# Designing a minibinder for a DUF1488 protein

The target is a DUF1488 domain-containing protein from Hyphomicrobiales. The site combines a strand near its C-terminus with a neighbouring helical surface.

Target sequence: MKLEAIETNYTDVLDGVAFSMGCAGMRVVVIVTNEALVRMGLPMEDARRDPFLKEHLPLWQEIASAKFERGNYENRGSRVRILPRDLALVQFSRAS

Starting binder, 72 residues: MEIYELKVTILAPKDGELRFNTVTVQFPAGTSLEEILDLIAREFRRKGVELNGAFEDAAEMVKRIWEWLNSQ

Computed backbone of the complex, before any changes:
């Protein structure tokens, strides 16, 4: 199942900034964690943080959807966290 | 000669816009960790990517892969 974009706003939560996506009529909460934002150079008290988040909502949605499709979610699929390691992916292979 | 490939993706600014940025590097078996990380960083910079904390996380992932390769 793939996450779908729905009408949403950002909401500050204890451990980051949350927004919503949908899956088969169910609401899925996505949290961009404070740790991820700090790793990007956007700590909680940076005036650039909120404009940056709003400007790039589709990118956050893409990250969350990829995690959800891999089953990398919490609370029985109702919550996806975007962590520092989700800002990076490394794929290894042996070239022939 | 065995050739390894790493495809590295980081969410980082490019030309002032946050986006996924992917580079692919190849290197022979026996290449040092420092050389591998330099290859990756150079490829990102060539594409105009501003390296941030996501690159540090990618580097740690590369280090773990390198350690695994050298422990076999």

The binder's first strand pairs with the target's backbone from L87 to A95. Its second strand lies against the target's helices, and its second helix runs from the target's R39 to F92. All structures and binding outcomes here come from a model's predictions, and none is measured. Each trial makes swaps in the running best, initially the starting binder.

## Trial 1

Problem: What do M61Y and I65E, both in the second helix, do?

Solution: The design ranks about the same, so neither is kept. Y61 retains methionine's contacts with the target's A88 and V90 and hydrogen-bonds to the backbone of target R85. E65 still touches target F92 but loses V90. The effects may offset each other.

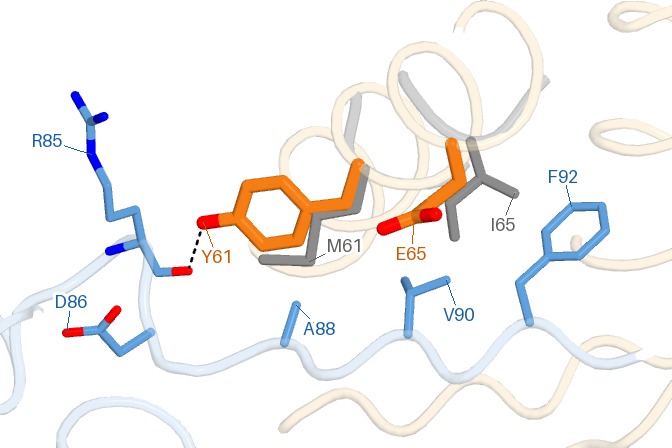
M61Y and I65E near target R85, A88, V90 and F92, with old side chains gray, new ones orange and target residues blue. Dashes in these pictures mark polar contacts in a single prediction; some don't hold up in repeat predictions, and the text doesn't count them.

## Trial 2

Problem: Does E5Q, removing a charge from the first strand, matter?

Solution: The predicted effect is neutral, and the swap is set aside. Both residues hydrogen-bond to the target's S93 through the backbone, which needs no particular side chain.

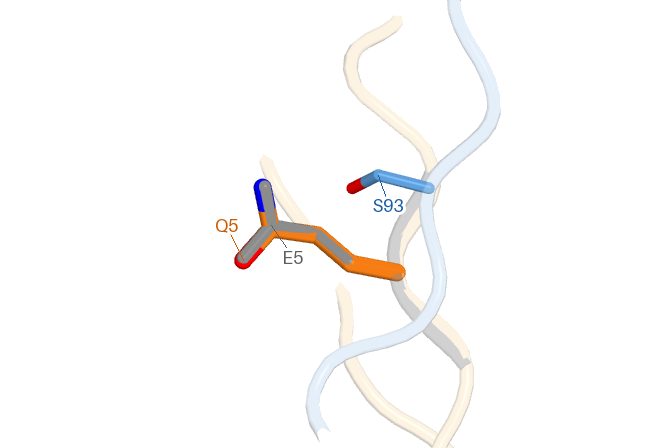
E5Q beside target S93.

## Trial 3

Problem: How do E5Y and F20Y, one in each strand, fare?

Solution: The ranking holds roughly level, and the running best stands. Y5 adds packing on the target's A95. Y20 keeps phenylalanine's contact with target I63 and hydrogen-bonds to the backbone of target D86. Extra contacts alone do not ensure a predicted gain.

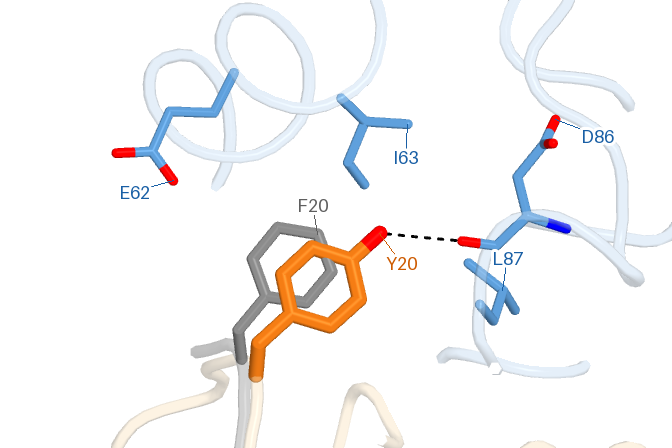
F20Y with target E62, I63, D86 and L87.

## Trial 4

Problem: What follows from E5Q and L11F in the first strand, with Q26R in the second?

Solution: A predicted gain, and all three carry forward. F11 keeps the backbone bond to the target's L87, but packs against target M40 and F52 where leucine met W60 and L87. Binder F20 shifts from target I63 to M40, F52 and H56. Q5 keeps its backbone pairing, and R26 has no lasting contact. A larger nonpolar group at 11 plausibly suits this greasy patch, though L11F is not isolated.

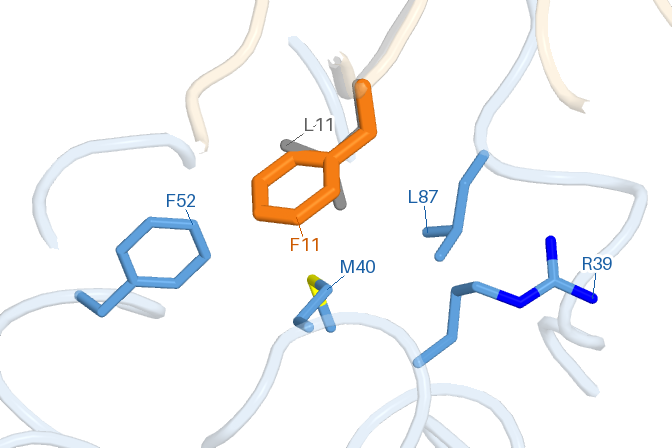
L11F among target R39, M40, F52 and L87.

## Trial 5

Problem: What happens with F11D in the first strand?

Solution: The design is far less likely to bind, by the model, and is dropped. F11 lay against the target's M40 and F52; with aspartate, the model cannot place the binder reliably. Burying a short, charged group among nonpolar residues is probably costly.

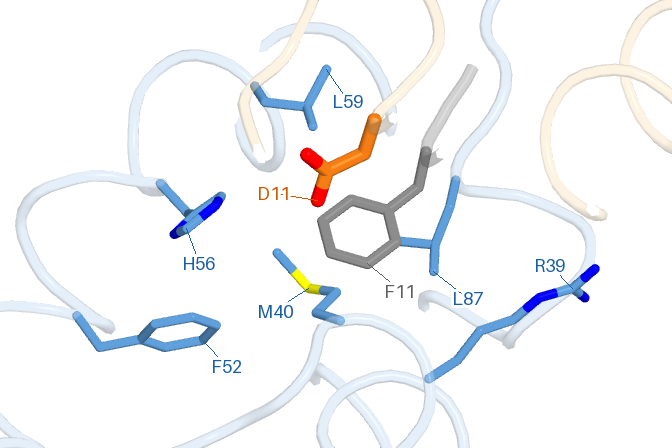
F11D with target M40, F52, L59 and L87.

## Trial 6

Problem: How does the combination Q5Y, F11M and M61K rank?

Solution: It ranks worse and is discarded. Y5 adds contact with the target's A95. M11 trades target F52 for L59, I63 and L87. K61 hydrogen-bonds to the target backbone at R85 and A88 but loses methionine's packing on A88 and L89. Losing the ring at 11 or adding charge at 61 could each be responsible.

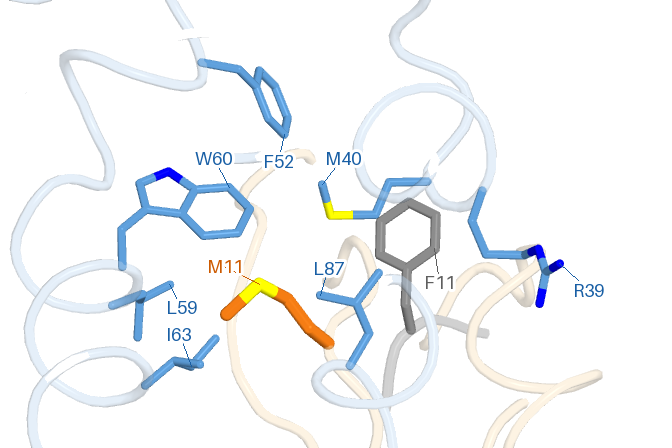
F11M among target M40, F52, L59, I63 and L87.

## Trial 7

Problem: What do R19G in the second strand and E56D in the second helix change?

Solution: The predicted effect is positive, and both join the running best. Neither position touches the target consistently, before or after. Binder E2 gains packing on target R94, but the contacts do not really explain the result.

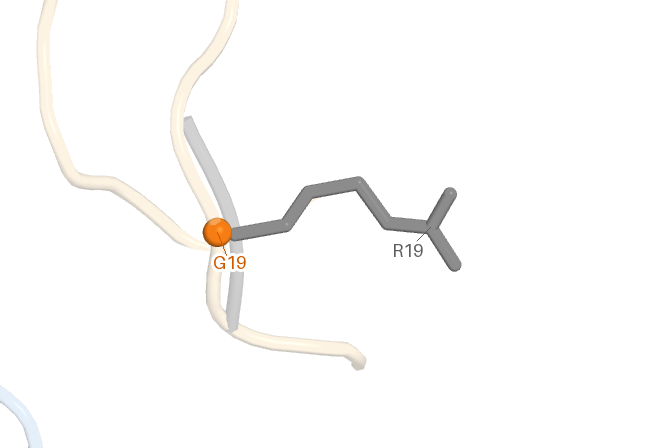
Close-up of R19G, with no target residue near enough to draw.

## Trial 8

Problem: What comes of D57V in the second helix?

Solution: The binder is predicted to bind better, and V57 is kept. In the running best, D57 forms a salt bridge with the target's R39 and touches R85. Valine instead rests against target R39, P84 and A88, a surface that seems to suit a compact nonpolar group. Binder F11 also moves from target F52 onto L59, W60 and I63, a hydrophobic pocket between the helices.

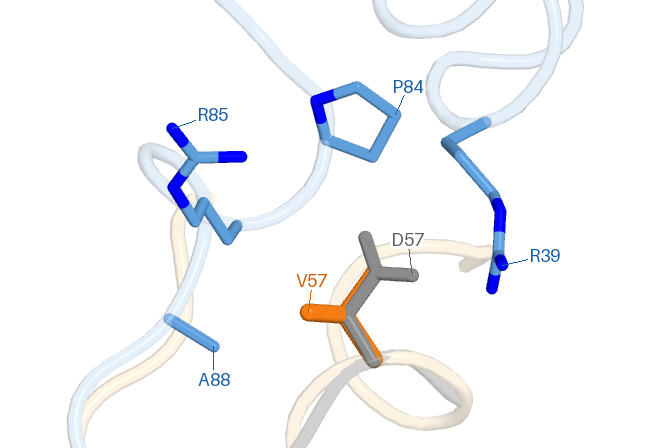
D57V with target R39, P84, R85 and A88.

## Trial 9

Problem: How do T9F in the first strand and G53E in the second helix fare?

Solution: They give a large predicted loss and are dropped. F9 adds packing on the target's L59 and L89, while binder F11 loses target L59, W60 and I63, suggesting that the rings compete for space. E53 replaces glycine's backbone bond to target R39 with a salt bridge. Either swap could be to blame.

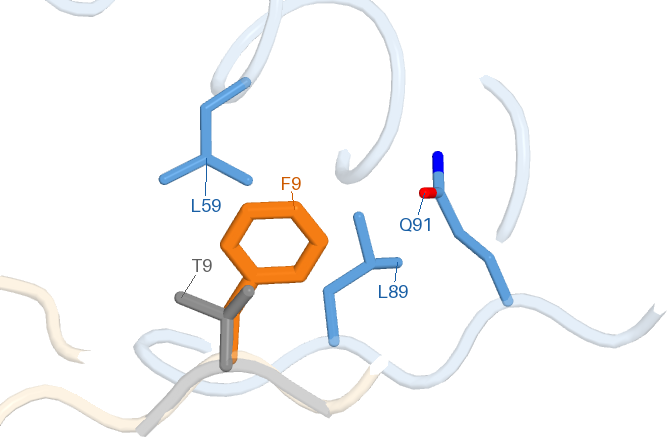
T9F beside target L59, L89 and Q91.

## Trial 10

Problem: What is the effect of F11Y in the first strand with V57W in the second helix?

Solution: The design ranks far worse, leaving the running best unchanged. Y11 keeps its backbone bond to the target's L87 but loses all of phenylalanine's packing. W57 only grazes the area that valine occupied. The hydroxyl may be too polar for the pocket, the tryptophan too bulky, or both.

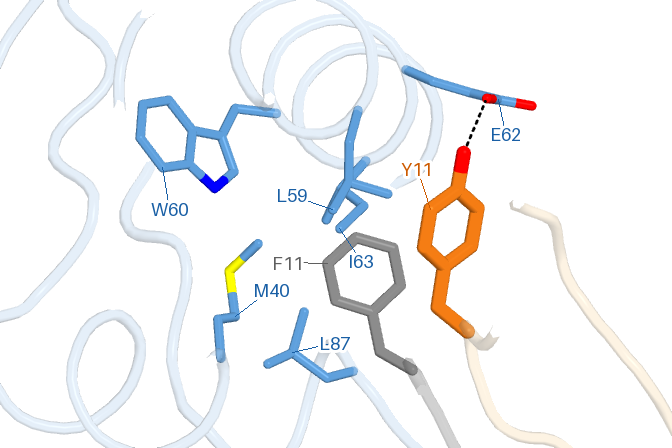
F11Y with target M40, L59, W60, I63 and L87.

## Trial 11

Problem: What about K7E in the first strand with V57E in the second helix?

Solution: The predicted effect is strongly negative, and neither stays. E7 keeps the backbone pairing with the target's Q91. E57 forms a salt bridge with target R39 but loses A88. This fits the preference for valine over aspartate, though the charge reversal at 7 may contribute.

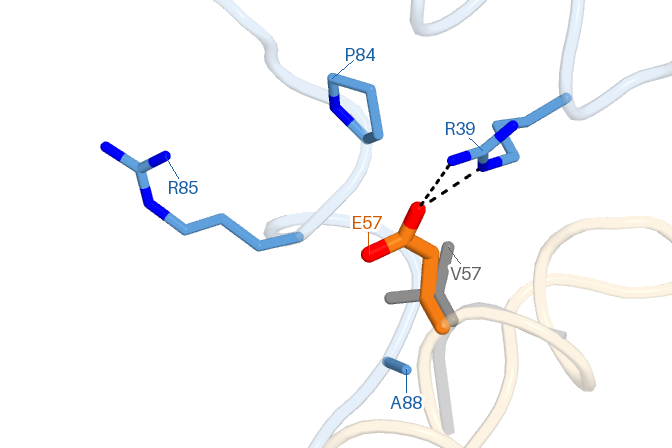
V57E with target R39, P84, R85 and A88.

## Trial 12

Problem: How do E2L near the N-terminus, Q5R in the first strand and A58D in the second helix perform?

Solution: The design is predicted to bind much worse and is rejected. L2 still touches the target's R94 but cannot form glutamate's salt bridge. R5 adds packing on target A95. D58, like alanine, only brushes target A88, but brings a charge there. Binder F11 also loses much of its pocket contact, so the cause is unresolved.

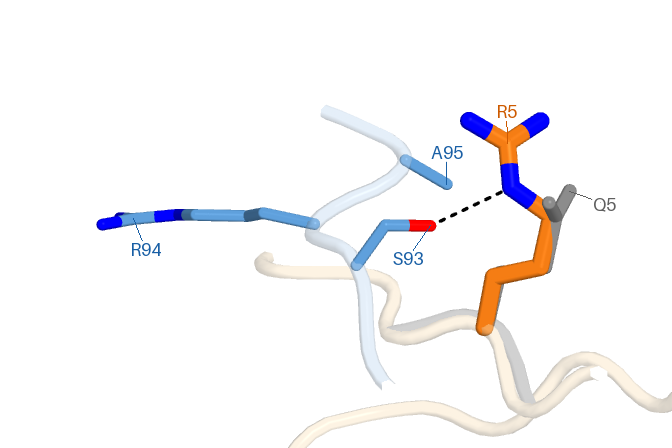
Q5R beside target S93, R94 and A95.

## Trial 13

Problem: Does A54G, removing a methyl group from the second helix, matter?

Solution: It brings a large predicted loss, so alanine stays. A54 packs against the target's L87, which glycine hardly reaches, and binder F20 loses that leucine too. The methyl probably fills a small gap, and glycine may also loosen the helix.

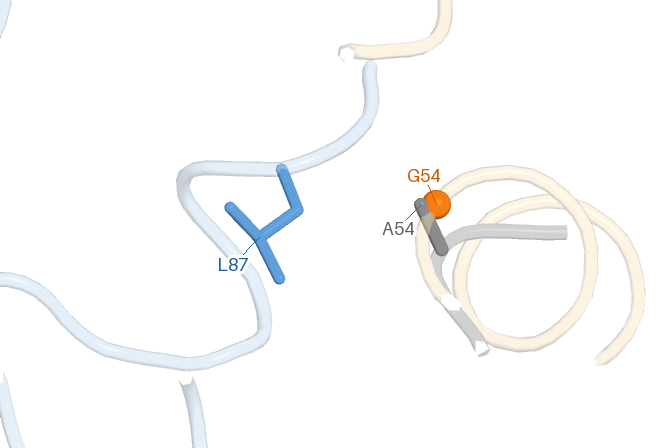
A54G beside target L87.

## Trial 14

Problem: What do G53L, V57I and E60N, all in the second helix, do together?

Solution: The design ranks much worse and is set aside. Each position loses its hold on the target's R39: the backbone bond at 53, the packing at 57 and the salt bridge at 60. I57 sits on target R85 and A88 instead, and binder F11 loses target L59, W60 and I63. No swap can be singled out here.

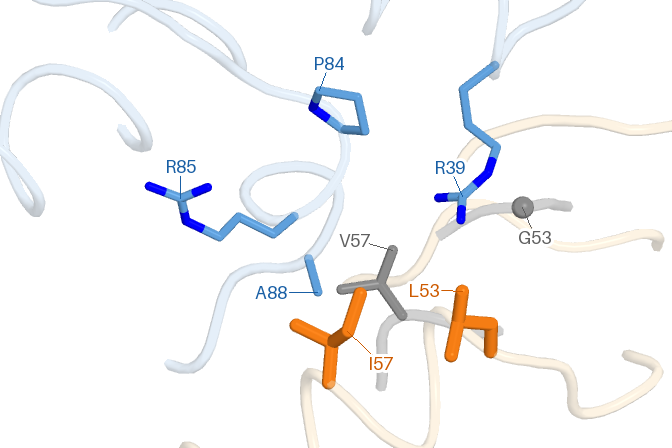
V57I and G53L with target R39, P84, R85 and A88.

## Trial 15

Problem: How do L6Y in the first strand and F20L and R26K in the second fare?

Solution: Binding is far less likely, by the model, and none is kept. Y6 adds the target's V90 to its contact with F92, and K26, like arginine, has no stable contact. L20 touches target E62 in place of I63 and L87. Losing the ring's nonpolar packing is a plausible but unproven cause.

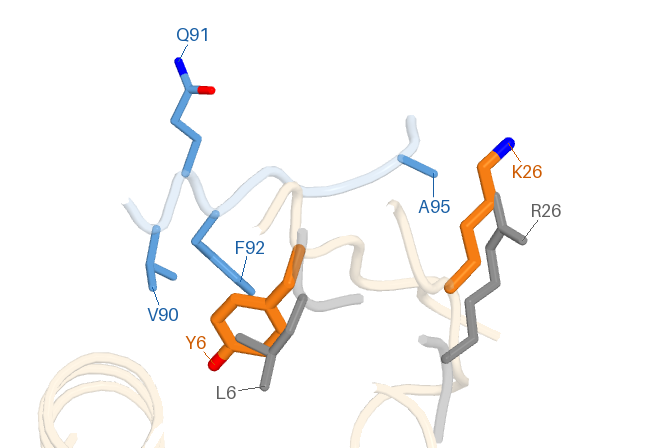
L6Y and R26K with target V90, Q91, F92 and A95.

## Trial 16

Problem: What does E60N do alone in the second helix?

Solution: The predicted effect is negative, so glutamate stays. Neutral asparagine loses the salt bridge to the target's R39, and binder F11 slips off target L59, W60 and I63. The loss is smaller than in trial 14, suggesting that G53L or V57I added harm there.

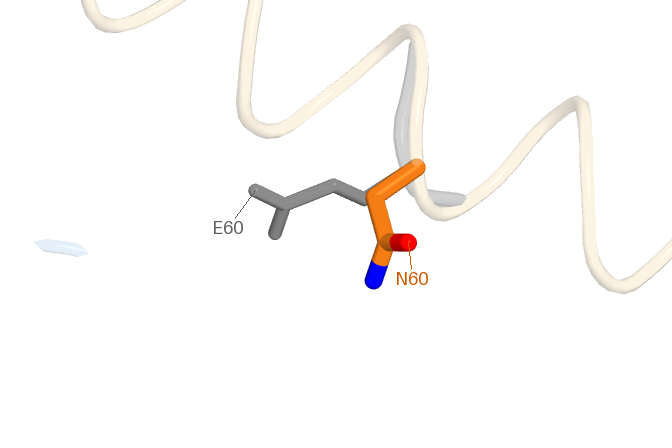
Close-up of E60N, with no target residue near enough to draw.

## Trial 17

Problem: How does E60A, at the same helix position, compare?

Solution: It is a large predicted loss and is discarded. Again the salt bridge to the target's R39 disappears, and binder F11 loses the same contacts. The bridge may help hold the binder in a pose that seats F11. The contacts do not show why alanine fares worse than asparagine.

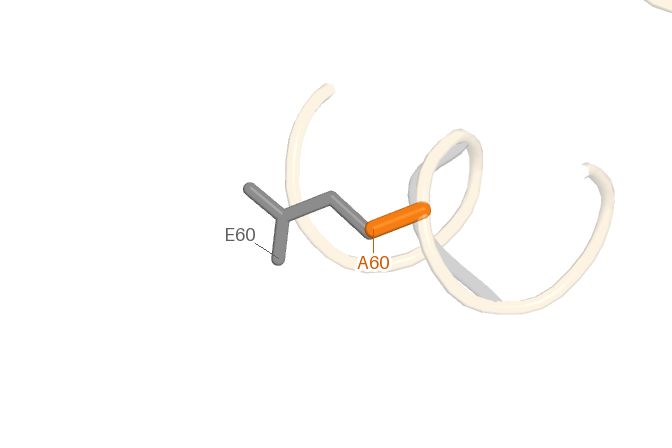
Close-up of E60A, with no target residue near enough to draw.

## Trial 18

Problem: What results from L18A in the second strand with G53I in the second helix?

Solution: The pair ranks far worse and is dropped. L18 covers the target's M40, F52, H56 and L59, whereas alanine makes no sustained contact. I53 loses glycine's backbone bond to target R39. Both losses plausibly matter.

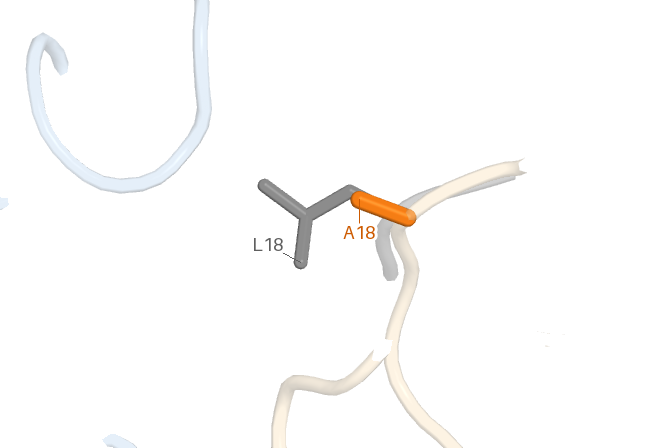
Close-up of L18A, with no target residue near enough to draw.

## The overall best

The design from trial 8 is the best overall. It carries E5Q, L11F, R19G, Q26R, E56D and D57V, ranks far better than the start and has a confidently predicted interface.

Final sequence: MEIYQLKVTIFAPKDGELGFNTVTVRFPAGTSLEEILDLIAREFRRKGVELNGAFDVAAEMVKRIWEWLNSQ

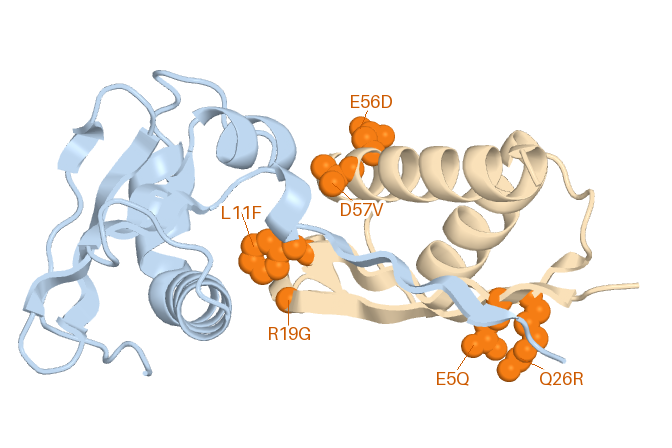
The final complex, with the target pale blue, the binder pale orange and changed side chains as orange spheres.

## What this target wants

The predictions favor a binder strand paired along the target's L87 to A95, with varied side chains tolerated at binder position 5. Nonpolar binder residues, including L6, V8, M61, V62, I65 and L69, cover the target's V90 and F92.

Against the target's hydrophobic helical surface, they favor phenylalanine at binder position 11, supported by L18 and F20, although the evidence for those two comes from combined swaps. Near the target's R39 and L87, they favor alanine at binder position 54, compact nonpolar valine at 57 and a salt-bridging glutamate at 60. Glycine at 53 is the safest choice, since every design replacing it ranks far worse, always alongside other swaps.

By these predictions, avoid aspartate at binder position 11, glycine at 54 and a neutral residue at 60. Be wary of bulk at 9, 53 and 57, and of trading the nonpolar packing at 57 for a salt bridge.